Fitting a minibinder to glutaredoxin

This site on glutaredoxin posed a mixed chemical problem: aromatic rings and prolines lay beside charged side chains and exposed loop backbone. A binder had to cover nonpolar surface while compensating polar groups for the water they lost. None of these binders was made or assayed, and all structures and outcomes were computed.

Target sequence: MSQVVVYSSDWCPYCMRAKALLEKKGVAFEEIKVDGKPQVRAEMAQKAGRTSVPQIWIGAKHIGGCDDLFALERAGKLDALLLV

Starting 93-residue minibinder: DDERELKRGFMAFSHWYNVGPGITLEVEERYDELSIEMTRMKKENGFSKENVRRLLEKFEDAAPLFRKFFRDSPEGRRAMREFRDLLRRYVNR

Structure prediction before any mutation:
Amino acid sequence: MSQVVVYSSDWCPYCMRAKALLEKKGVAFEEIKVDGKPQVRAEMAQKAGRTSVPQIWIGAKHIGGCDDLFALERAGKLDALLLV
Amino acid sequence: DDERELKRGFMAFSHWYNVGPGITLEVEERYDELSIEMTRMKKENGFSKENVRRLLEKFEDAAPLFRKFFRDSPEGRRAMREFRDLLRRYVNR
């Protein structure tokens, strides 16, 4: 079972949208808030190559942000990733 | 109502900030000051004129840095202006 991790911010519409999709899928995920923690956003950026939130991992695989997650859903590929 | 408008204005500002490229430590520290205060006021139902005035002061002190950050983002600069105007209106009610 792959662990799902979402880096997020409280004042972030795309973060809310990404989390809502994962919740609709019934997927447990770890949420890592970047608010007030510059070292956490820096760690995310080193791993993701970007400073924007959200950033999503499924296991070791960096999915990207909200648009990337929804692109996988539209392509019918997200469910398979969540099951592995 | 006025609190809802403030929250929506900050959400719009924060959207364009969070999708912006190259968030540096310097700009993030100033953004975090704003986001922490907005979150506290939301949780504590603490949108007093005095609390919002302090937030406006922090926003105006940081505005040159945010203008530089949003140099290539007309949407971000508009969200900045709109949020500042909402803060000023709230303080002056």
């Amino acid at each position: 079972m792959s662990q799902v991790v979402v880096y997020s911010s409280d004042w972030c519409p795309y973060c809310m949208r990404a989390k809502a999709l994962l919740e609709k899928k019934g997927v447990a995920f770890e949420e890592i808030k970047v608010d007030g923690k510059p070292q956490v956003r820096a760690e995310m950026a080193q791993k993701a190559g970007r400073t924007s939130v959200p950033q999503i991992w499924i296991g070791a695989k960096h999915i990207g942000g909200c648009d990337d997650l929804f692109a996988l859903e539209r392509a019918g590929k997200l469910d398979a990733l969540l099951l592995v | 109502d006025d609190e809802r408008e403030l929250k929506r204005g900050f959400m719009a500002f924060s959207h364009w900030y969070n999708v912006g490229p190259g968030i540096t430590l310097e700009v993030e520290e100033r953004y975090d000051e704003l986001s922490i205060e907005m979150t506290r006021m939301k949780k504590e139902n603490g949108f007093s004129k005095e609390n919002v005035r302090r937030l406006l002061e922090k926003f105006e002190d940081a505005a040159p840095l945010f203008r530089k950050f949003f140099r290539d983002s007309p949407e971000g600069r508009r969200a900045m202006r709109e949020f500042r105007d909402l803060l000023r209106r709230y303080v002056n009610r």

The binder's first two helices surrounded target Trp11. The first also reached target Pro13 and Tyr14, the second met target Gly36, Pro38 and Arg41, and the connecting loop touched target Thr51. Each trial modified the incumbent, the best design so far, and only improvements were carried forward.

In trial 1, T39L made for a far worse predicted binder. Thr39, on the binder's second helix, had hydrogen-bonded to target Trp11. Leucine lacks the hydroxyl for that bond, which may explain why the variant could not be placed reliably.

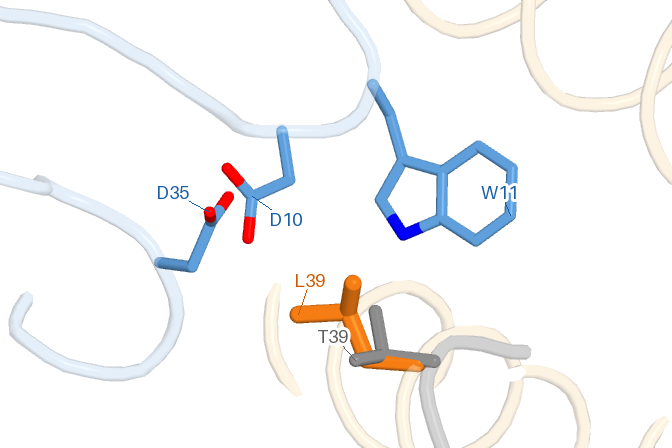
T39L near target Asp10, Trp11 and Asp35, with the old side chain gray, the new one orange and target residues blue. Dashes in these pictures mark polar contacts in a single prediction; a bond that most other predictions lack is treated as absent in the text.

After I23D in trial 2, the binder showed a loss in predicted affinity. Its loop residue Ile23 had rested against target Arg41 and Thr51, with a backbone hydrogen bond to the latter. Aspartate left the pose uncertain, suggesting that a negative charge near arginine could not replace nonpolar packing.

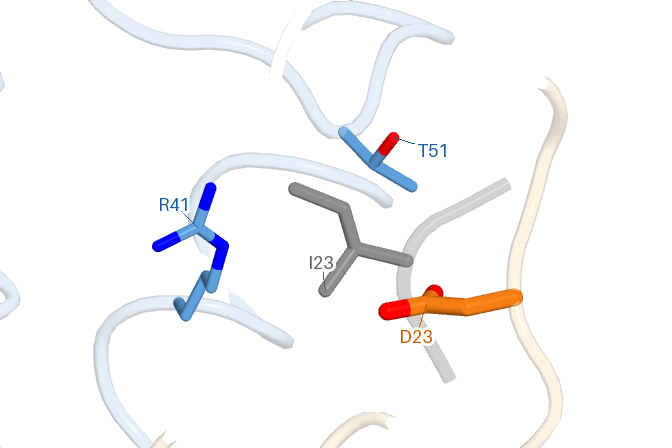
I23D with target Arg41 and Thr51.

Trial 3, M11K, seemed to hurt modelled binding. Met11, on the binder's first helix, had spanned target Trp11, Pro13 and Met16. No dependable pose emerged with lysine, whose charge was probably costly to bury in that hydrophobic patch.

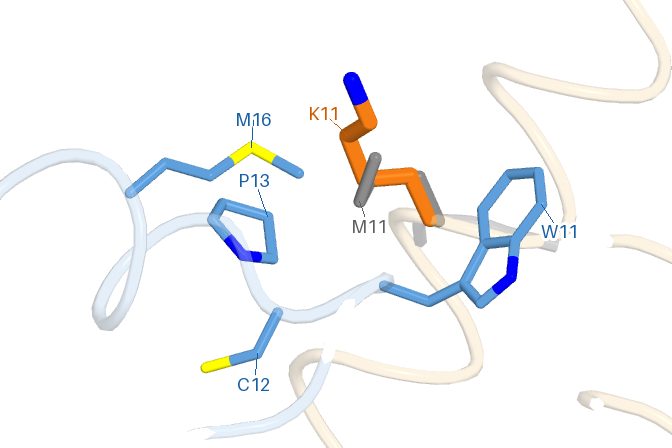
M11K with target Trp11, Pro13 and Met16.

Grafting E28V onto the incumbent in trial 4 left its predicted grip about the same. Glu28, on the binder's second helix, had touched target Pro38 and formed a salt bridge with target Arg41. Valine kept only packing against the arginine, so the salt bridge appeared dispensable.

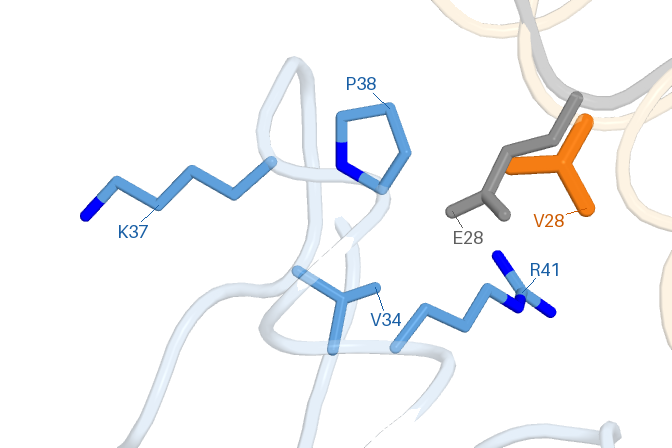
E28V with target Pro38 and Arg41.

In trial 5, the computed interaction with the E28Q variant benefited. Glutamine gave up the salt bridge but still lay against target Pro38 and Arg41, and it hydrogen-bonded to the backbone of target Val34. Its amide can donate a hydrogen bond where glutamate cannot, a plausible source of the gain. Although binder Ile23 lost contact with Arg41 and binder Asp32 now sat near the like-charged target Asp35, this variant became the incumbent.

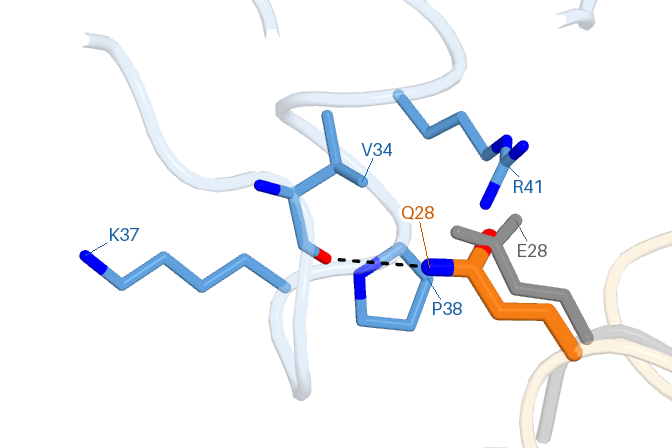
E28Q with target Val34, Pro38 and Arg41.

In trial 6, K7M and F10E together made for a far worse predicted binder. Lys7 and Phe10, on the binder's first helix, had both leaned on target Trp11, and the variant had no trustworthy pose. Trading an aromatic ring for a carboxylate was a likely cost, but neither substitution was tried alone.

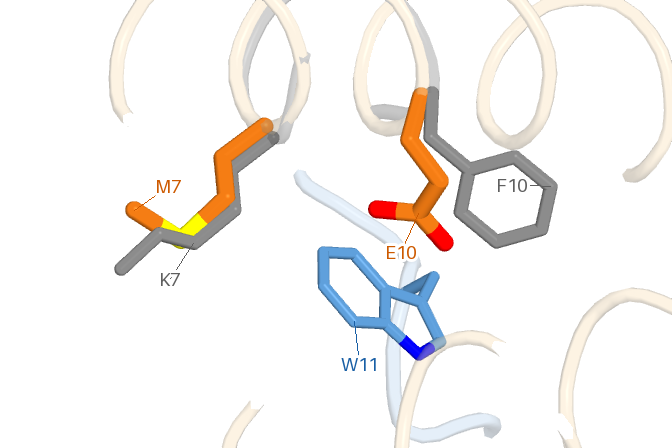
K7M and F10E, laid onto the earlier design's pose, with target Trp11.

After P21T in trial 7, predicted affinity fell below the incumbent's. Both residues at this binder loop position only grazed target Thr51, so contacts did not explain the loss. Proline's rigidity may have helped shape the loop.

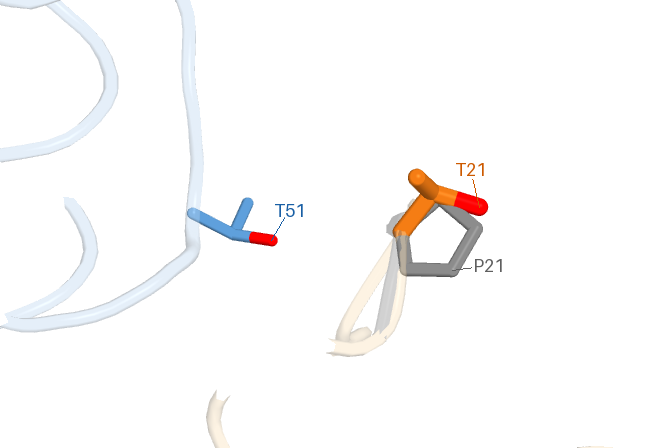
P21T with target Thr51.

Trial 8, D32T, seemed to hurt modelled binding badly. Asp32, on the binder's second helix, had sat against target Gly36 and hydrogen-bonded to its backbone. Threonine removed the charge near target Asp35 but left the placement unresolved, suggesting that the bond outweighed any repulsion.

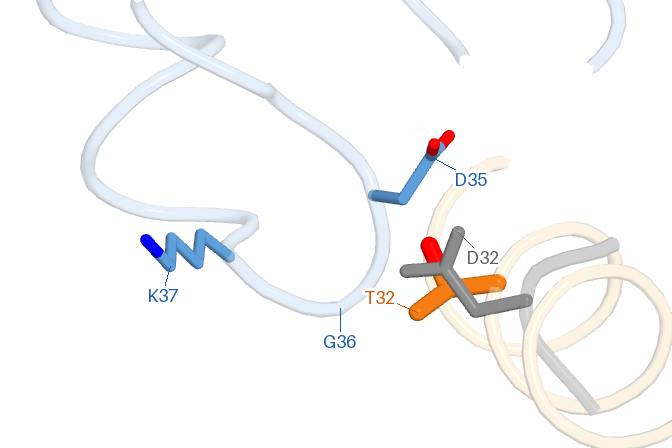
D32T with target Asp35, Gly36 and Lys37.

Grafting Q28A and M38F onto the incumbent's second helix in trial 9 loosened its predicted grip. Alanine lost the bond to target Val34 and the packing against target Arg41, and scarcely reached target Pro38. Phenylalanine, like methionine, contacted target Trp11. The lost glutamine contacts offered one explanation, but other contacts shifted too, and neither substitution was isolated.

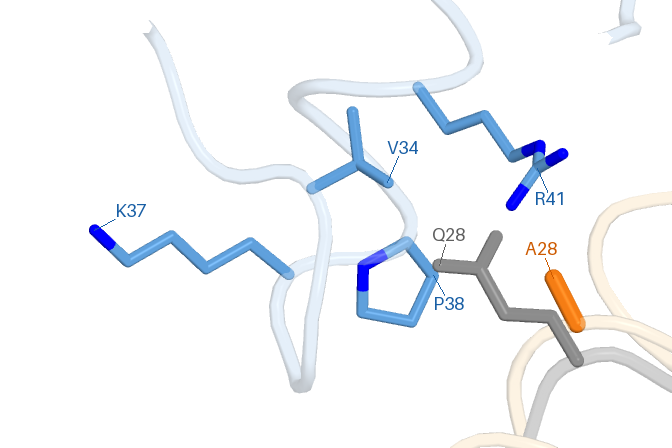
Q28A with target Val34, Pro38 and Arg41.

In trial 10, the computed interaction with the D32S variant suffered greatly. Serine only brushed target Gly36, without the hydrogen bond. Farther off, binder His15 and Val19 lost their packing on target Pro13 and Tyr14, respectively, and binder Asn18 lost a backbone bond to target Val53. With both threonine and serine faring poorly, aspartate's reach and carboxylate seemed important for seating the binder.

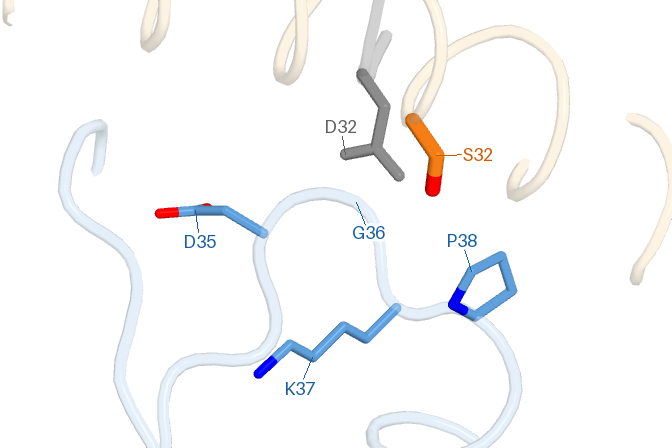
D32S with target Asp35, Gly36 and Pro38.

In trial 11, S14W and H15K made for a far worse predicted binder. On the binder's first helix, Ser14 had fitted against target Trp11, and His15 against target Pro13 and Tyr14. The variant found no convincing arrangement, perhaps because of added bulk, added charge or both.

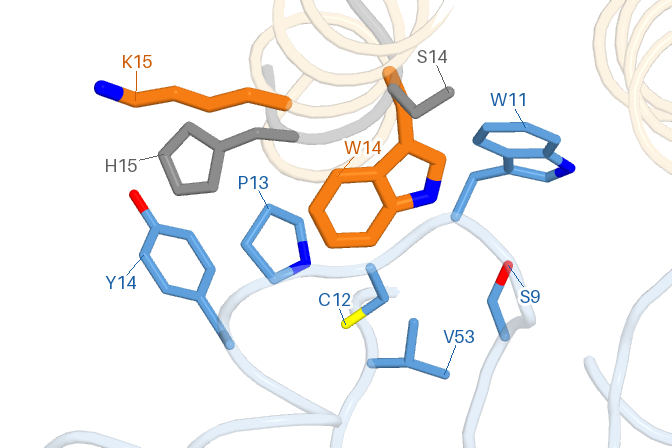
S14W and H15K with target Trp11, Pro13 and Tyr14.

After V19Q in trial 12, the binder showed a gain in predicted affinity. On its first helix, glutamine preserved valine's packing against target Tyr14 and added a hydrogen bond to the backbone of target Val53. The longer amide side chain probably helped by satisfying exposed backbone without sacrificing that packing. V19Q joined E28Q in the incumbent.

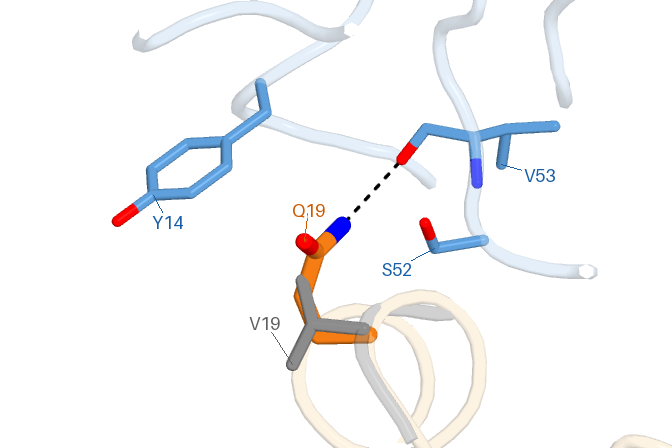
V19Q with target Tyr14, Ser52 and Val53.

Trial 13, K7E with I36R, seemed to help modelled binding. Binder Glu7 lay against target Trp11 as lysine had, while position 36, on the binder's second helix, made no lasting target contact before or after. Contacts did not explain the gain, and neither substitution could be credited alone. Both were carried forward.

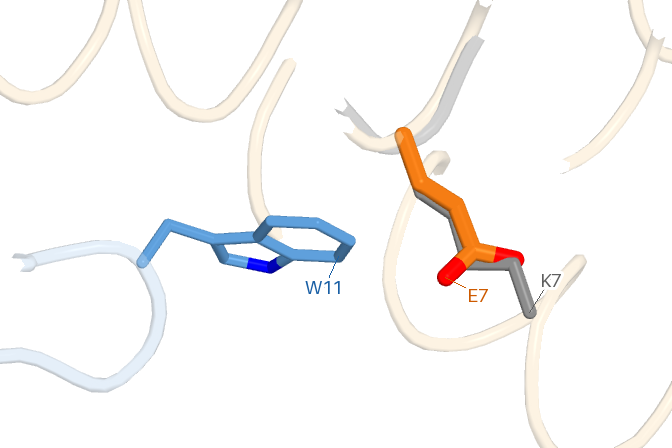
K7E with target Trp11.

Grafting M11R and I23D onto the incumbent in trial 14 greatly loosened its predicted grip. Arginine still touched target Trp11 but lost Pro13 and Met16, and aspartate made no stable contact. Binder Gln28 also lost its hold on target Val34 and Arg41, although binder Gly20 gained a backbone bond to target Thr51. The result fitted the earlier signs that charge suited neither position.

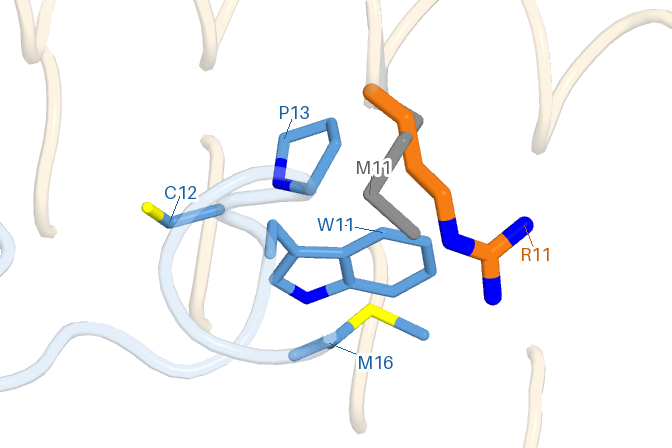
M11R with target Trp11, Pro13 and Met16.

In trial 15, the computed interaction with the F10M variant suffered. Methionine still met target Trp11, though binder Ile23 slipped away from target Arg41. A flat, rigid ring probably complemented the tryptophan better than a flexible chain did.

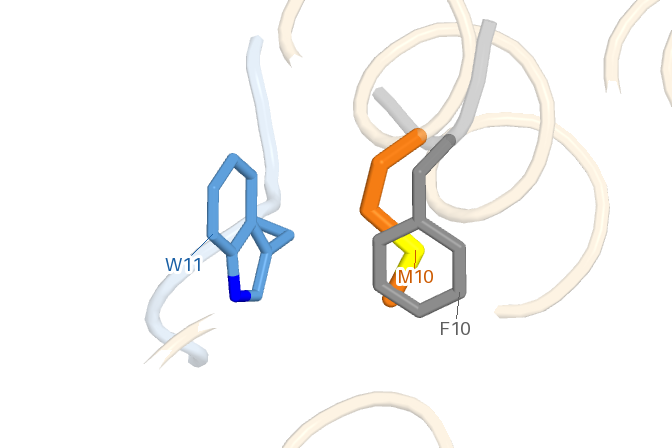
F10M with target Trp11.

In trial 16, E7R made for an essentially unchanged binder in the predictions, so Glu7 stayed. Arginine contacted target Trp11, as glutamate and lysine had. Tolerance of a reversed charge suggested that the contact used the carbon stem common to all three.

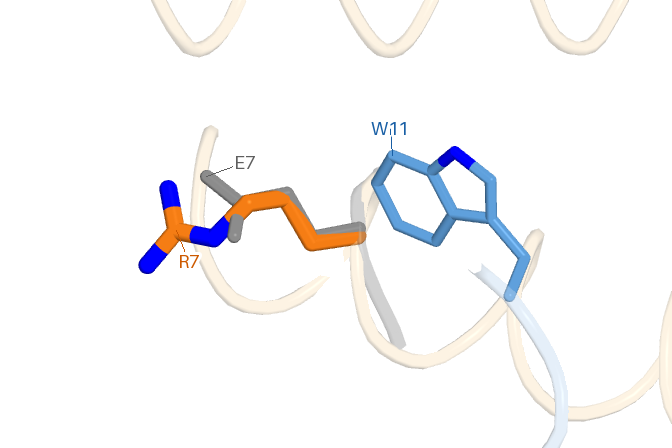
E7R with target Trp11.

After R77K in trial 17, predicted affinity was roughly level with the incumbent's, and the substitution was not kept. It preserved a positive charge on the binder's fourth helix, where neither residue consistently touched the target.

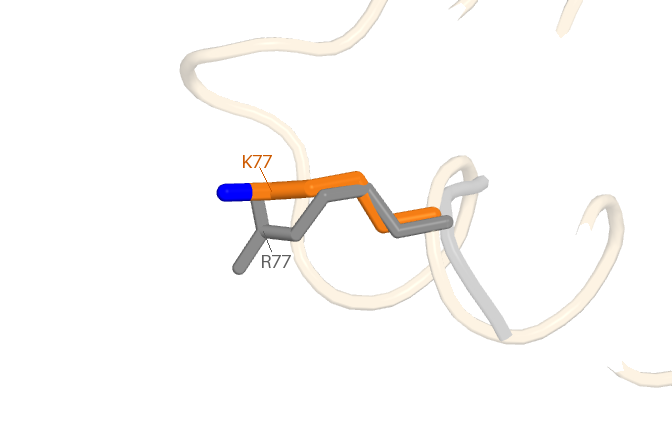
R77K, with no target residue close enough to draw.

Trial 18, Y17H, seemed to hurt modelled binding severely. Both tyrosine and histidine, on the binder's first helix, only skimmed target Arg41, leaving the loss unexplained by contacts. The larger ring may have supported the binder's own structure.

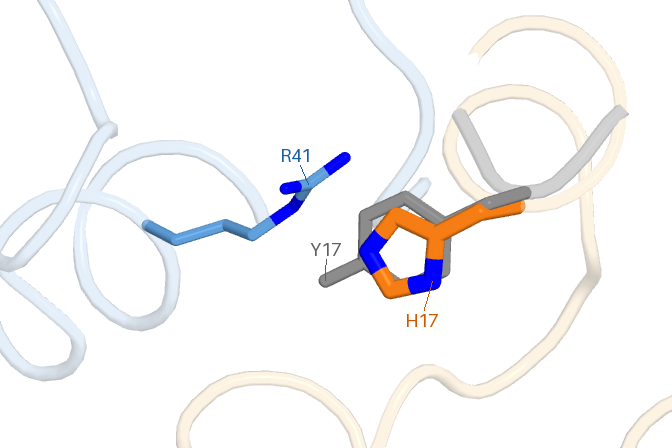
Y17H with target Arg41.

Grafting L25P onto the incumbent in trial 19 improved its predicted grip, and the substitution was kept. Both residues rested on target Pro38, so no new contact accounted for the gain. Position 25 lay near the start of the binder's second helix, where proline is often accommodated and may have steadied the backbone.

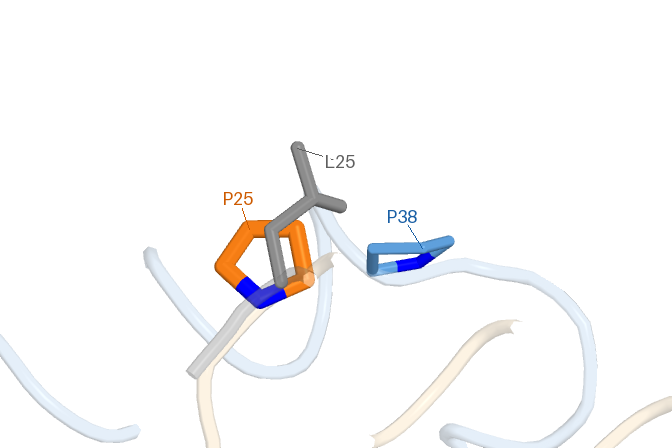
L25P with target Pro38.

The best design overall carried K7E, V19Q, L25P, E28Q and I36R. It was predicted to bind far better than the starting design, with a confidently modelled interface.

Final sequence: DDERELERGFMAFSHWYNQGPGITPEVQERYDELSREMTRMKKENGFSKENVRRLLEKFEDAAPLFRKFFRDSPEGRRAMREFRDLLRRYVNR

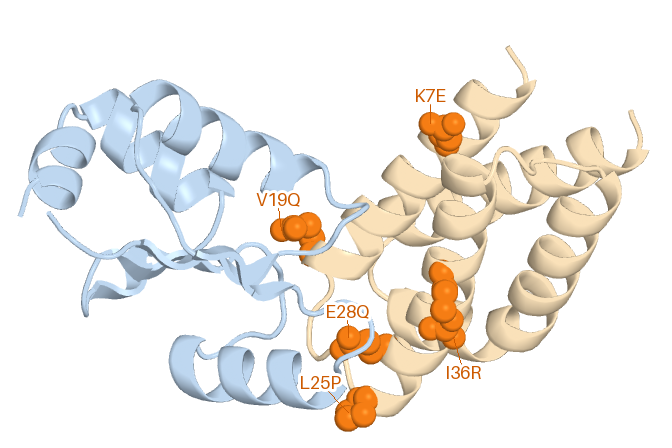
The final complex, with the target pale blue, the binder pale orange and side chains that differ from the start as orange spheres.

The predictions favored a binder that enclosed target Trp11 with an aromatic ring at position 10, a hydrophobic chain at 11 that also reached target Pro13 and Met16, and a hydrogen-bonding threonine at 39. Around that center, they favored polar side chains that reached target backbone: binder Gln19 to Val53, Gln28 to Val34 and Asp32 to Gly36. They also preferred nonpolar Ile23 in the binder's loop and proline at 25, while position 7 accepted long side chains of either charge.

The changes to avoid, by the same predictions, were charge at binder positions 11 and 23, small hydroxyl side chains at 32, and loss of the hydroxyl at 39. Binder Ser14 and His15 were best retained, although they were only changed together. So were binder Tyr17 and Pro21, whose replacement weakened predicted binding even though they hardly touched the target.